Client: The target is a ketosteroid isomerase family protein from Nonomuraea: MGEDYASEATQFIESYYSTFDTNFKDIGSMYRESSVLIYTENRIDGSGDPAVGVRSIVQKLQVIQSWSDKGIKHDIDLPIDVLPMANGSLLVVVQGEFIPSGELSLNFADTFVLMKDGGAYYIGYAIINMVDFILDD

The starting minibinder is: NRRRRRRREILFQMEMLSLILPALFGELRRARERGDDEESEERIRKIIKIIIKITRILINLFIQLRRADN

Computed backbone of the complex, before any changes:
Amino acid sequence: MGEDYASEATQFIESYYSTFDTNFKDIGSMYRESSVLIYTENRIDGSGDPAVGVRSIVQKLQVIQSWSDKGIKHDIDLPIDVLPMANGSLLVVVQGEFIPSGELSLNFADTFVLMKDGGAYYIGYAIINMVDFILDD
Amino acid sequence: NRRRRRRREILFQMEMLSLILPALFGELRRARERGDDEESEERIRKIIKIIIKITRILINLFIQLRRADN
């Protein structure tokens, strides 16, 4: 019933952040060529345009992954919010702390639209936010 | 150009999140139309919770936008 999708989404999201934090080379497998990622960063990246497709998305995520040369970690708040939508996708909101080693932690709130392809979930859309970040002029 | 690019990026992020809200209100209306059983009431509460979370994210982005203007 409703609990199956929440457990599946939670398992996917836990795997996503674990892969992000400890095995980033595989992060692209969570996305497809149709996937879109939106992330705005004050630092050098500068583009701000949505990333479309696996390669572009991984390049943009690399900015976050390399935030600290000593590593990074996501501590996610459980339970996550999961809502099945009329079109069959799952809307997911994840909040938690982003912890770059040797630096101050940031609060984050990521929004995902999970889609299914052949019984496996993938990220169709990702919107990534650091909710307490300081603007860089 | 950097300030203009930063402002445009924040506005785009806000626009994408704000497109989710009409879909959520559609889901809310659909849940209300199914009836008032326990399953429908739980779904309504979940939808409202997510609307509130997305609204909070939008408010945070609006604050960032005001800082980019200064």

Consultant: Every structure and effect on binding discussed here is computed, not measured.

Client: Does R6Y cost us any binding?

Consultant: No, it gains predicted binding and becomes the incumbent. In the binder's first helix, R6 hydrogen-bonds to target N42, whereas tyrosine finds no lasting partner, and binder Q13 loses contacts too. The contacts don't explain the gain.

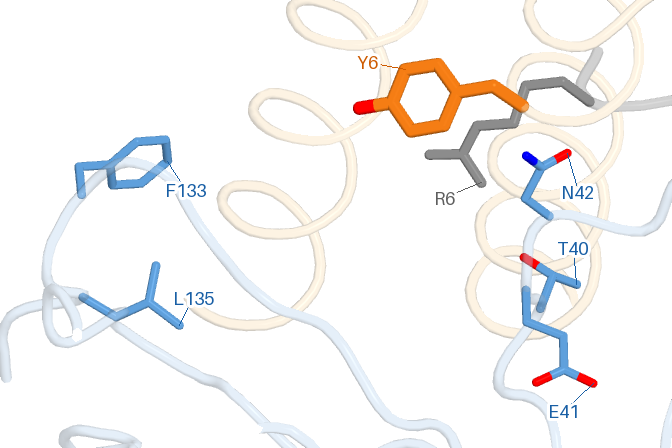
R6Y near target T40, E41 and N42, with the old side chain gray, the new one orange and target residues blue. Dashes in these pictures mark polar contacts in a single prediction; the text goes by what most predictions agree on, which may be fewer bonds.

Client: Imagine adding R5Q+F12L+K46P+K49Q. How would affinity compare?

Consultant: Predicted affinity is far lower, with no reliable docking. The swaps remove binder K46's hydrogen bond to target Y5 and binder K49's salt bridge to target D81. Proline may also distort the second helix, but no swap can be singled out.

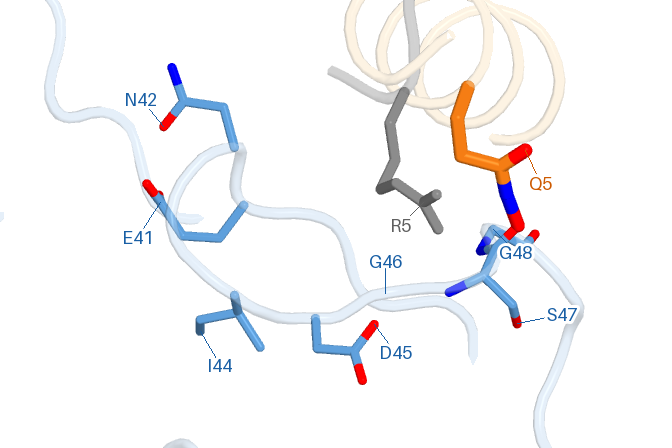
R5Q near target D45 and G46.

Client: Does F12M disrupt association?

Consultant: No, modelled association is about the same, so the incumbent stays. Binder F12 only grazes target I38 and G48, while flexible methionine settles against target I38 and P50, without a clear payoff.

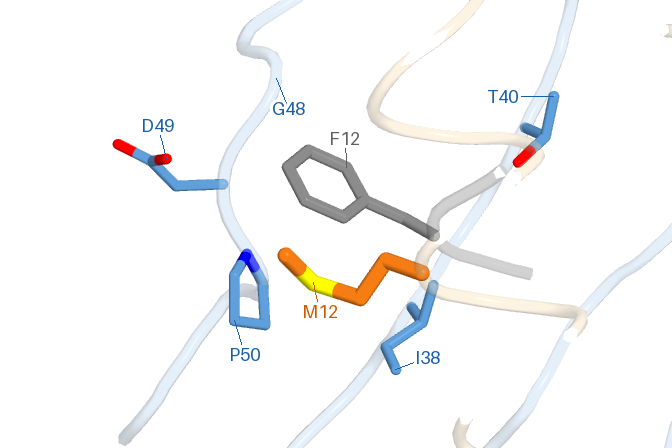
F12M near target I38, G48 and P50.

Client: With Q64N, would binding suffer?

Consultant: No, it is expected to hold steady, and we keep Q64. This second-helix glutamine hydrogen-bonds to the backbone of target M130; the shorter asparagine just brushes target D132. That bond seems dispensable.

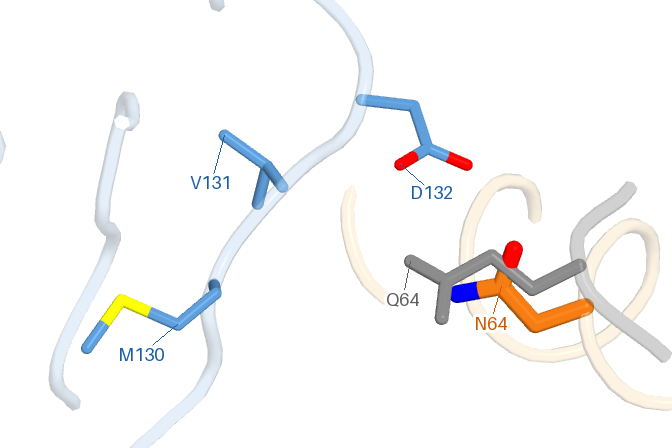
Q64N near target M130, V131 and D132.

Client: Does K53R compromise recognition?

Consultant: Yes, severely, in the prediction. Binder K53 lies against target D81 and forms a salt bridge with it, while the arginine variant has no dependable placement. Since the charge is preserved, the bulkier, flatter tip may fit poorly.

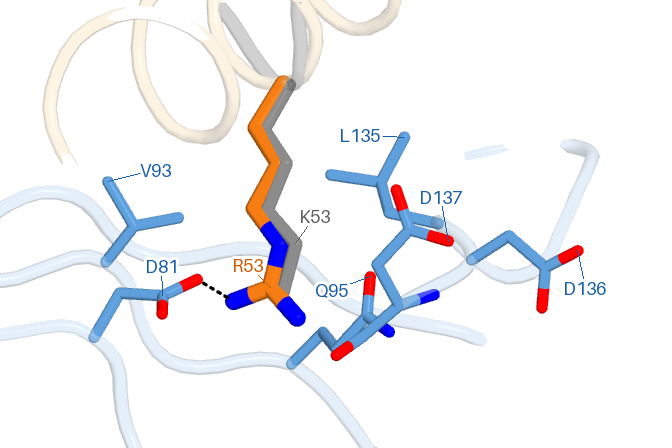
K53R near target D81, V93 and Q95.

Client: Does R5N+E9Q cost us anything?

Consultant: No, predicted binding improves, and both swaps carry forward. Binder position 5 gives up faint contact with target D45 and G46, while Q9 keeps the packing on target T40 and adds target G48. Binder Y6 and Q13 also gain packing. Neutral amides may suit this stretch, though their contributions aren't separable.

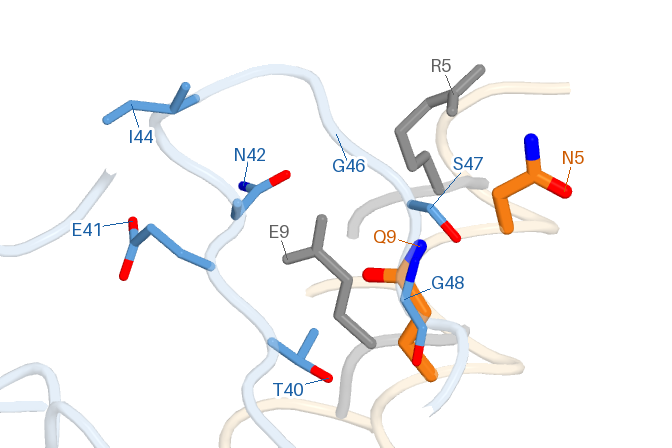
R5N+E9Q near target T40, G46 and G48.

Client: How would affinity compare with F12H+L24A+K46Y+L61K?

Consultant: It is predicted to be far lower, and no trustworthy complex emerges. In the incumbent, F12 covers target I38 and P50, L24 covers target M85 and L91, and K46 pairs with target E3 and Y5. Losing hydrophobic cover and a salt bridge together could explain it.

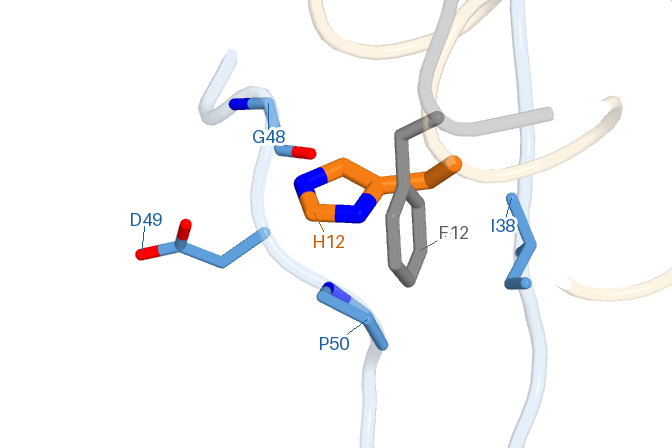
F12H near target I38 and P50.

Client: Does F12I+L17V+E42A+I47H disrupt association?

Consultant: Yes, modelled association is badly disrupted, leaving the pose uncertain. E42A removes a like charge near target E3, but L17V shortens a side chain resting on target I127, and I47H makes the partner of target L83 polar. Poorer packing may outweigh any electrostatic relief.

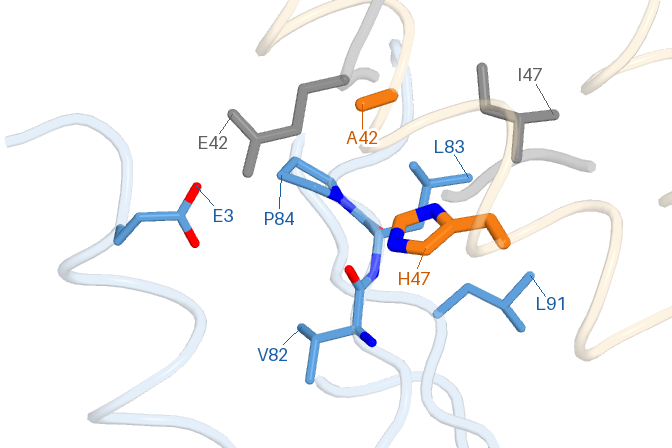
E42A+I47H laid onto the incumbent's pose, near target E3 and L83.

Client: Would binding suffer with Q13N+K53E?

Consultant: Yes, predicted binding falls sharply, with no convincing arrangement. Binder Q13 hydrogen-bonds to target N129 and the I128 backbone, which asparagine may not reach. K53E puts a negative charge where lysine pairs with target D81. Either could be responsible.

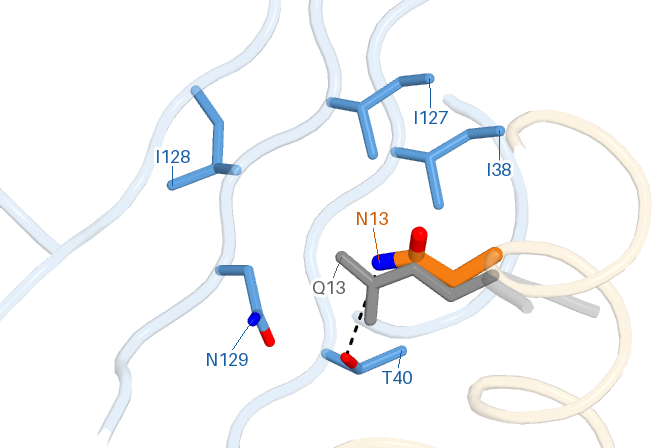
Q13N near target I38, I128 and N129.

Client: Does L24I compromise recognition?

Consultant: Yes, computed recognition is worse. Binder L24 nestles against target M85 and L91; isoleucine keeps target L91 but trades M85 for L83. Both are equally sized and greasy, so branching probably matters here.

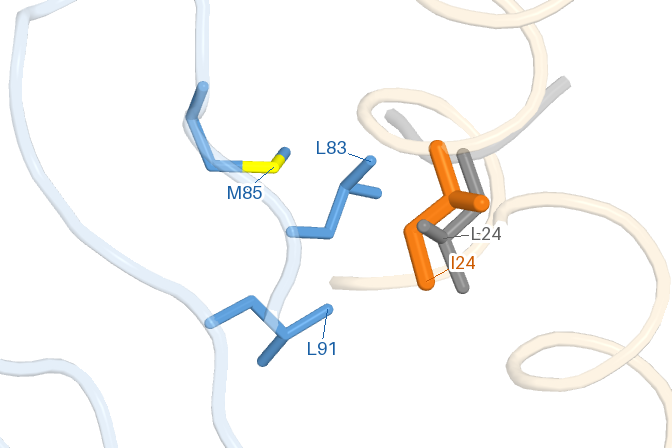
L24I near target L83, M85 and L91.

Client: Does L17Y cost us binding?

Consultant: No, it gains predicted binding and joins the incumbent. Tyrosine preserves leucine's contact with target I127 and extends to target T111, both packing and hydrogen-bonding there. A ring with a polar tip seems suited to this partly polar strand surface.

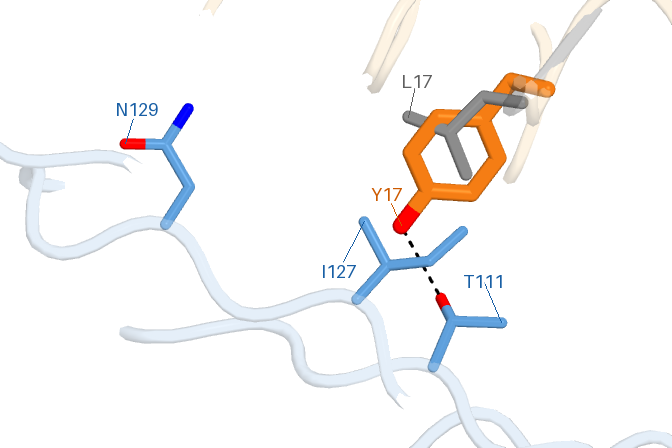
L17Y near target T111 and I127.

Client: Imagine N5D+R34L+K49R+I57T. Where would affinity land?

Consultant: Far lower, by prediction. Binder R49 retains the salt bridge to target D81, but D5 loses the bond to the target G46 backbone, and T57 gives up isoleucine's packing on target F133 and L135. Binder K53 also loses contacts with target D81 and Q95, so the damage may be shared.

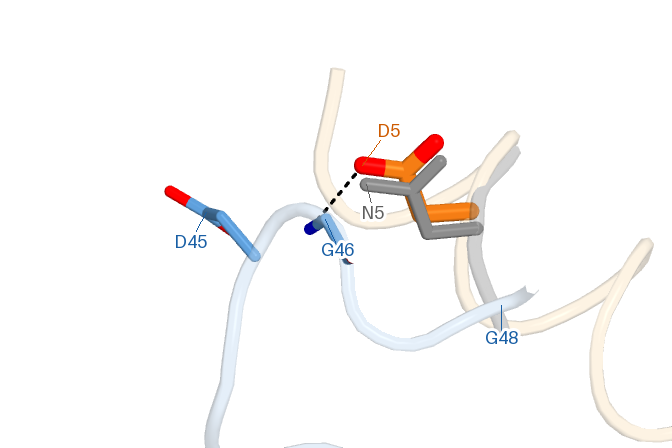
N5D near target D45, G46 and G48.

Client: Does N5G+Y6A+Y17F+R56E disrupt association?

Consultant: Yes, heavily, in the model. Binder Y6 by now rests on target T40, E41 and N42, and alanine loses that. Binder G5 and F17 lack the hydrogen bonds to target G46 and T111, respectively, although the ring still packs. R56E breaks links to target D136 and D137. The blame can't be apportioned.

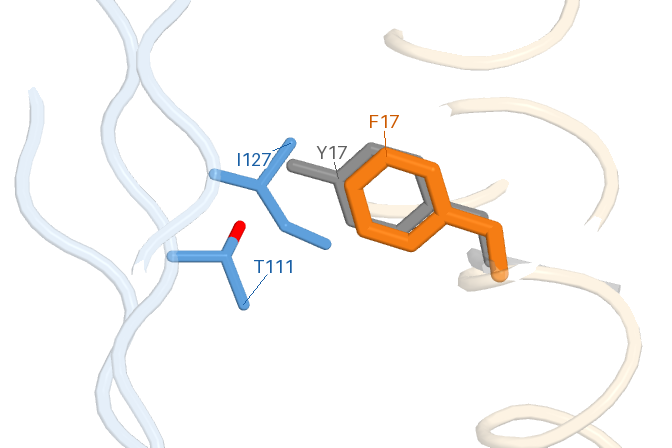
Y17F near target T111 and I127.

Client: Would binding suffer with S40T?

Consultant: No, predicted binding holds, and S40 stays. Neither side chain at this second-helix position steadily touches the target.

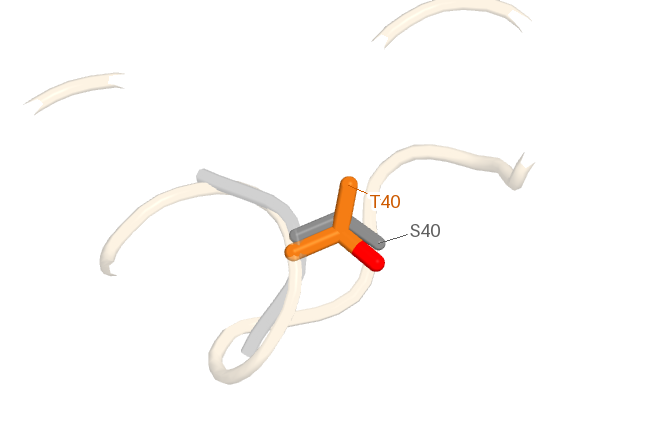
S40T, with no target residue close enough to draw.

Client: Does E39I compromise recognition?

Consultant: No, modelled recognition is essentially unaffected, and E39 stays. This neighboring binder position likewise lacks a lasting partner, whether charged or hydrophobic.

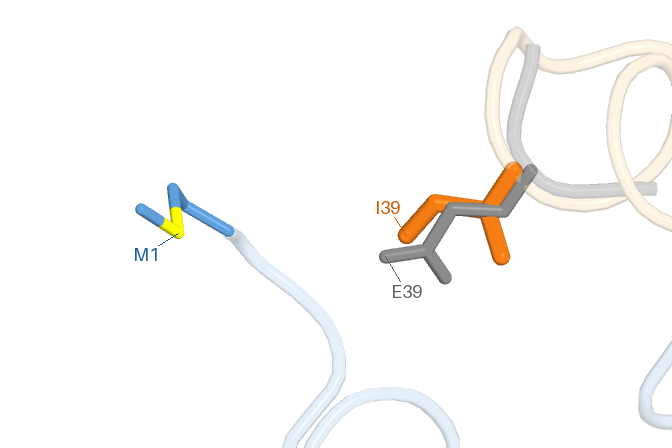
E39I near target M1.

Client: Is there a cost to R56N?

Consultant: No, predicted binding holds, so the incumbent stands. Binder R56 bonds to the target D136 backbone and forms a salt bridge with target D137; asparagine merely skims target L135 and D136. Those links to the target's tail apparently add little.

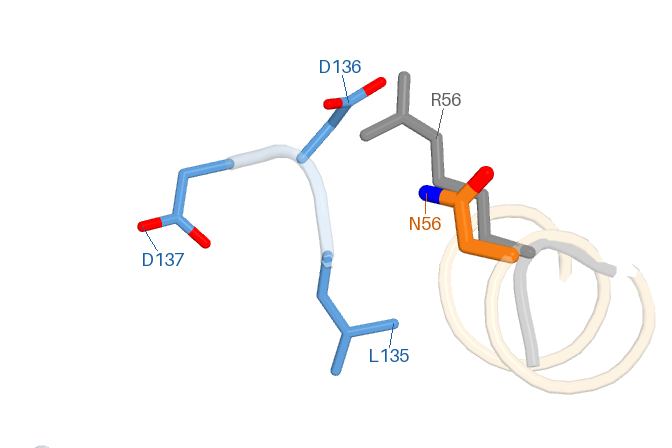
R56N near target L135, D136 and D137.

Client: How would affinity compare with F12L+P22G+I50L+T55I?

Consultant: Predicted affinity is higher, and all four swaps carry forward. Binder L12 sits on target I38 and P50, where phenylalanine meets G48 and P50. Binder L50 keeps target D81 and L83 and adds V93. Binder positions 22 and 55 have no steady contact before or after, though removing proline could relax the first helix. Better packing is plausible, but the gain belongs to the group.

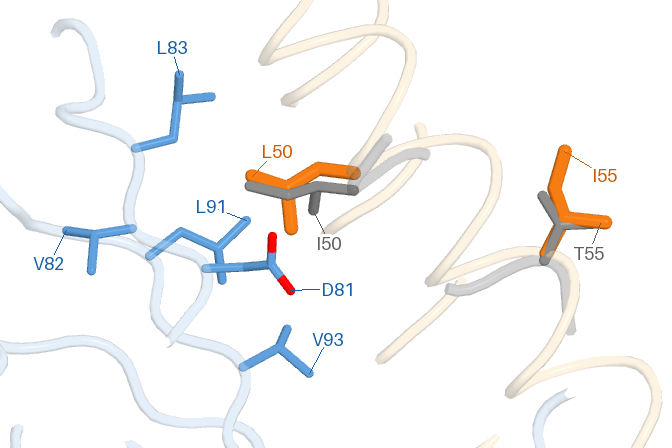
I50L+T55I, with target D81, L83 and V93.

Client: Does I57M disrupt association?

Consultant: No, computed association is about level, and I57 stays. Isoleucine leans on target F133, whereas methionine only grazes target A109 and L135. New packing by binder N5 and M16 may compensate.

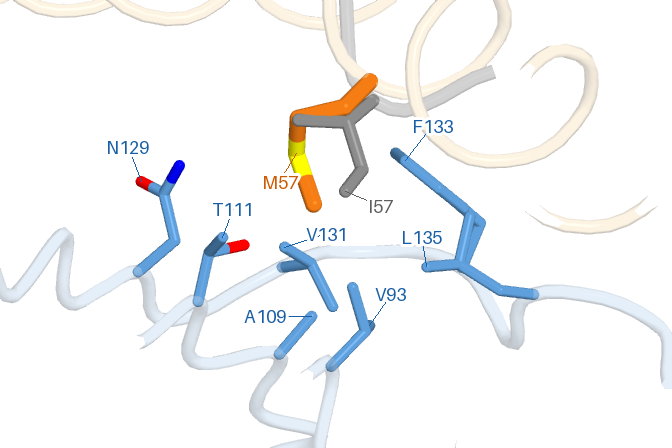
I57M near target A109, F133 and L135.

Client: Would binding suffer with R2A+R43P+K46P+L50I?

Consultant: Yes, predicted binding drops. The prolines remove hydrogen bonds from binder R43 to the target P84 backbone and from binder K46 to target Y5, and may strain the second helix. Binder position 2 shifts from target D45 to I44, while I50 retains leucine's partners. The prolines are likely suspects, though not isolated.

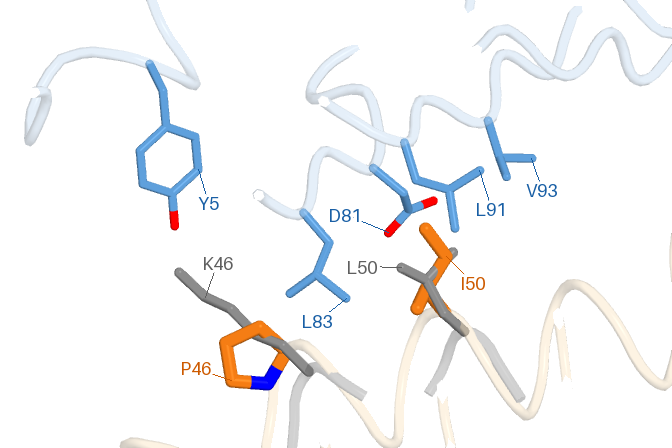
K46P+L50I near target Y5, D81 and L83.

Client: Which design comes out best?

Consultant: The one carrying R5N+R6Y+E9Q+F12L+L17Y+P22G+I50L+T55I, with a confidently modelled interface and far better predicted binding than the start: NRRRNYRRQILLQMEMYSLILGALFGELRRARERGDDEESEERIRKIIKLIIKIIRILINLFIQLRRADN

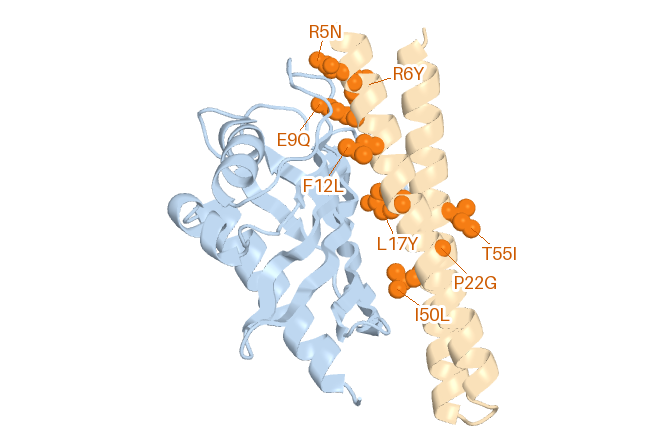
The final complex, with the target pale blue, the binder pale orange and side chains that differ from the start as orange spheres.

Client: What does this target want from a binder?

Consultant: The predictions favor two helices laying well-shaped hydrophobic side chains across its strands. Binder L12 and M16 cover target I38, binder L24 meets target M85 and L91, and binder I47 and L50 cover target L83. Tyrosine at binder position 17 combines packing with a hydrogen bond to target T111.

Around target residues 40 to 48, they favor uncharged polar side chains: binder N5, Y6, Q9 and Q13. Opposite target D81, they favor positive charge, specifically lysine at binder position 53. Binder positions 39, 40, 56, 57 and 64 tolerate the single swaps tried.

The predictions argue against arginine at binder position 53 and isoleucine at 24, however conservative those look. Less directly, from combined swaps, they discourage an acid facing target D81, proline in the second helix, and smaller or polar replacements at the main hydrophobic contacts.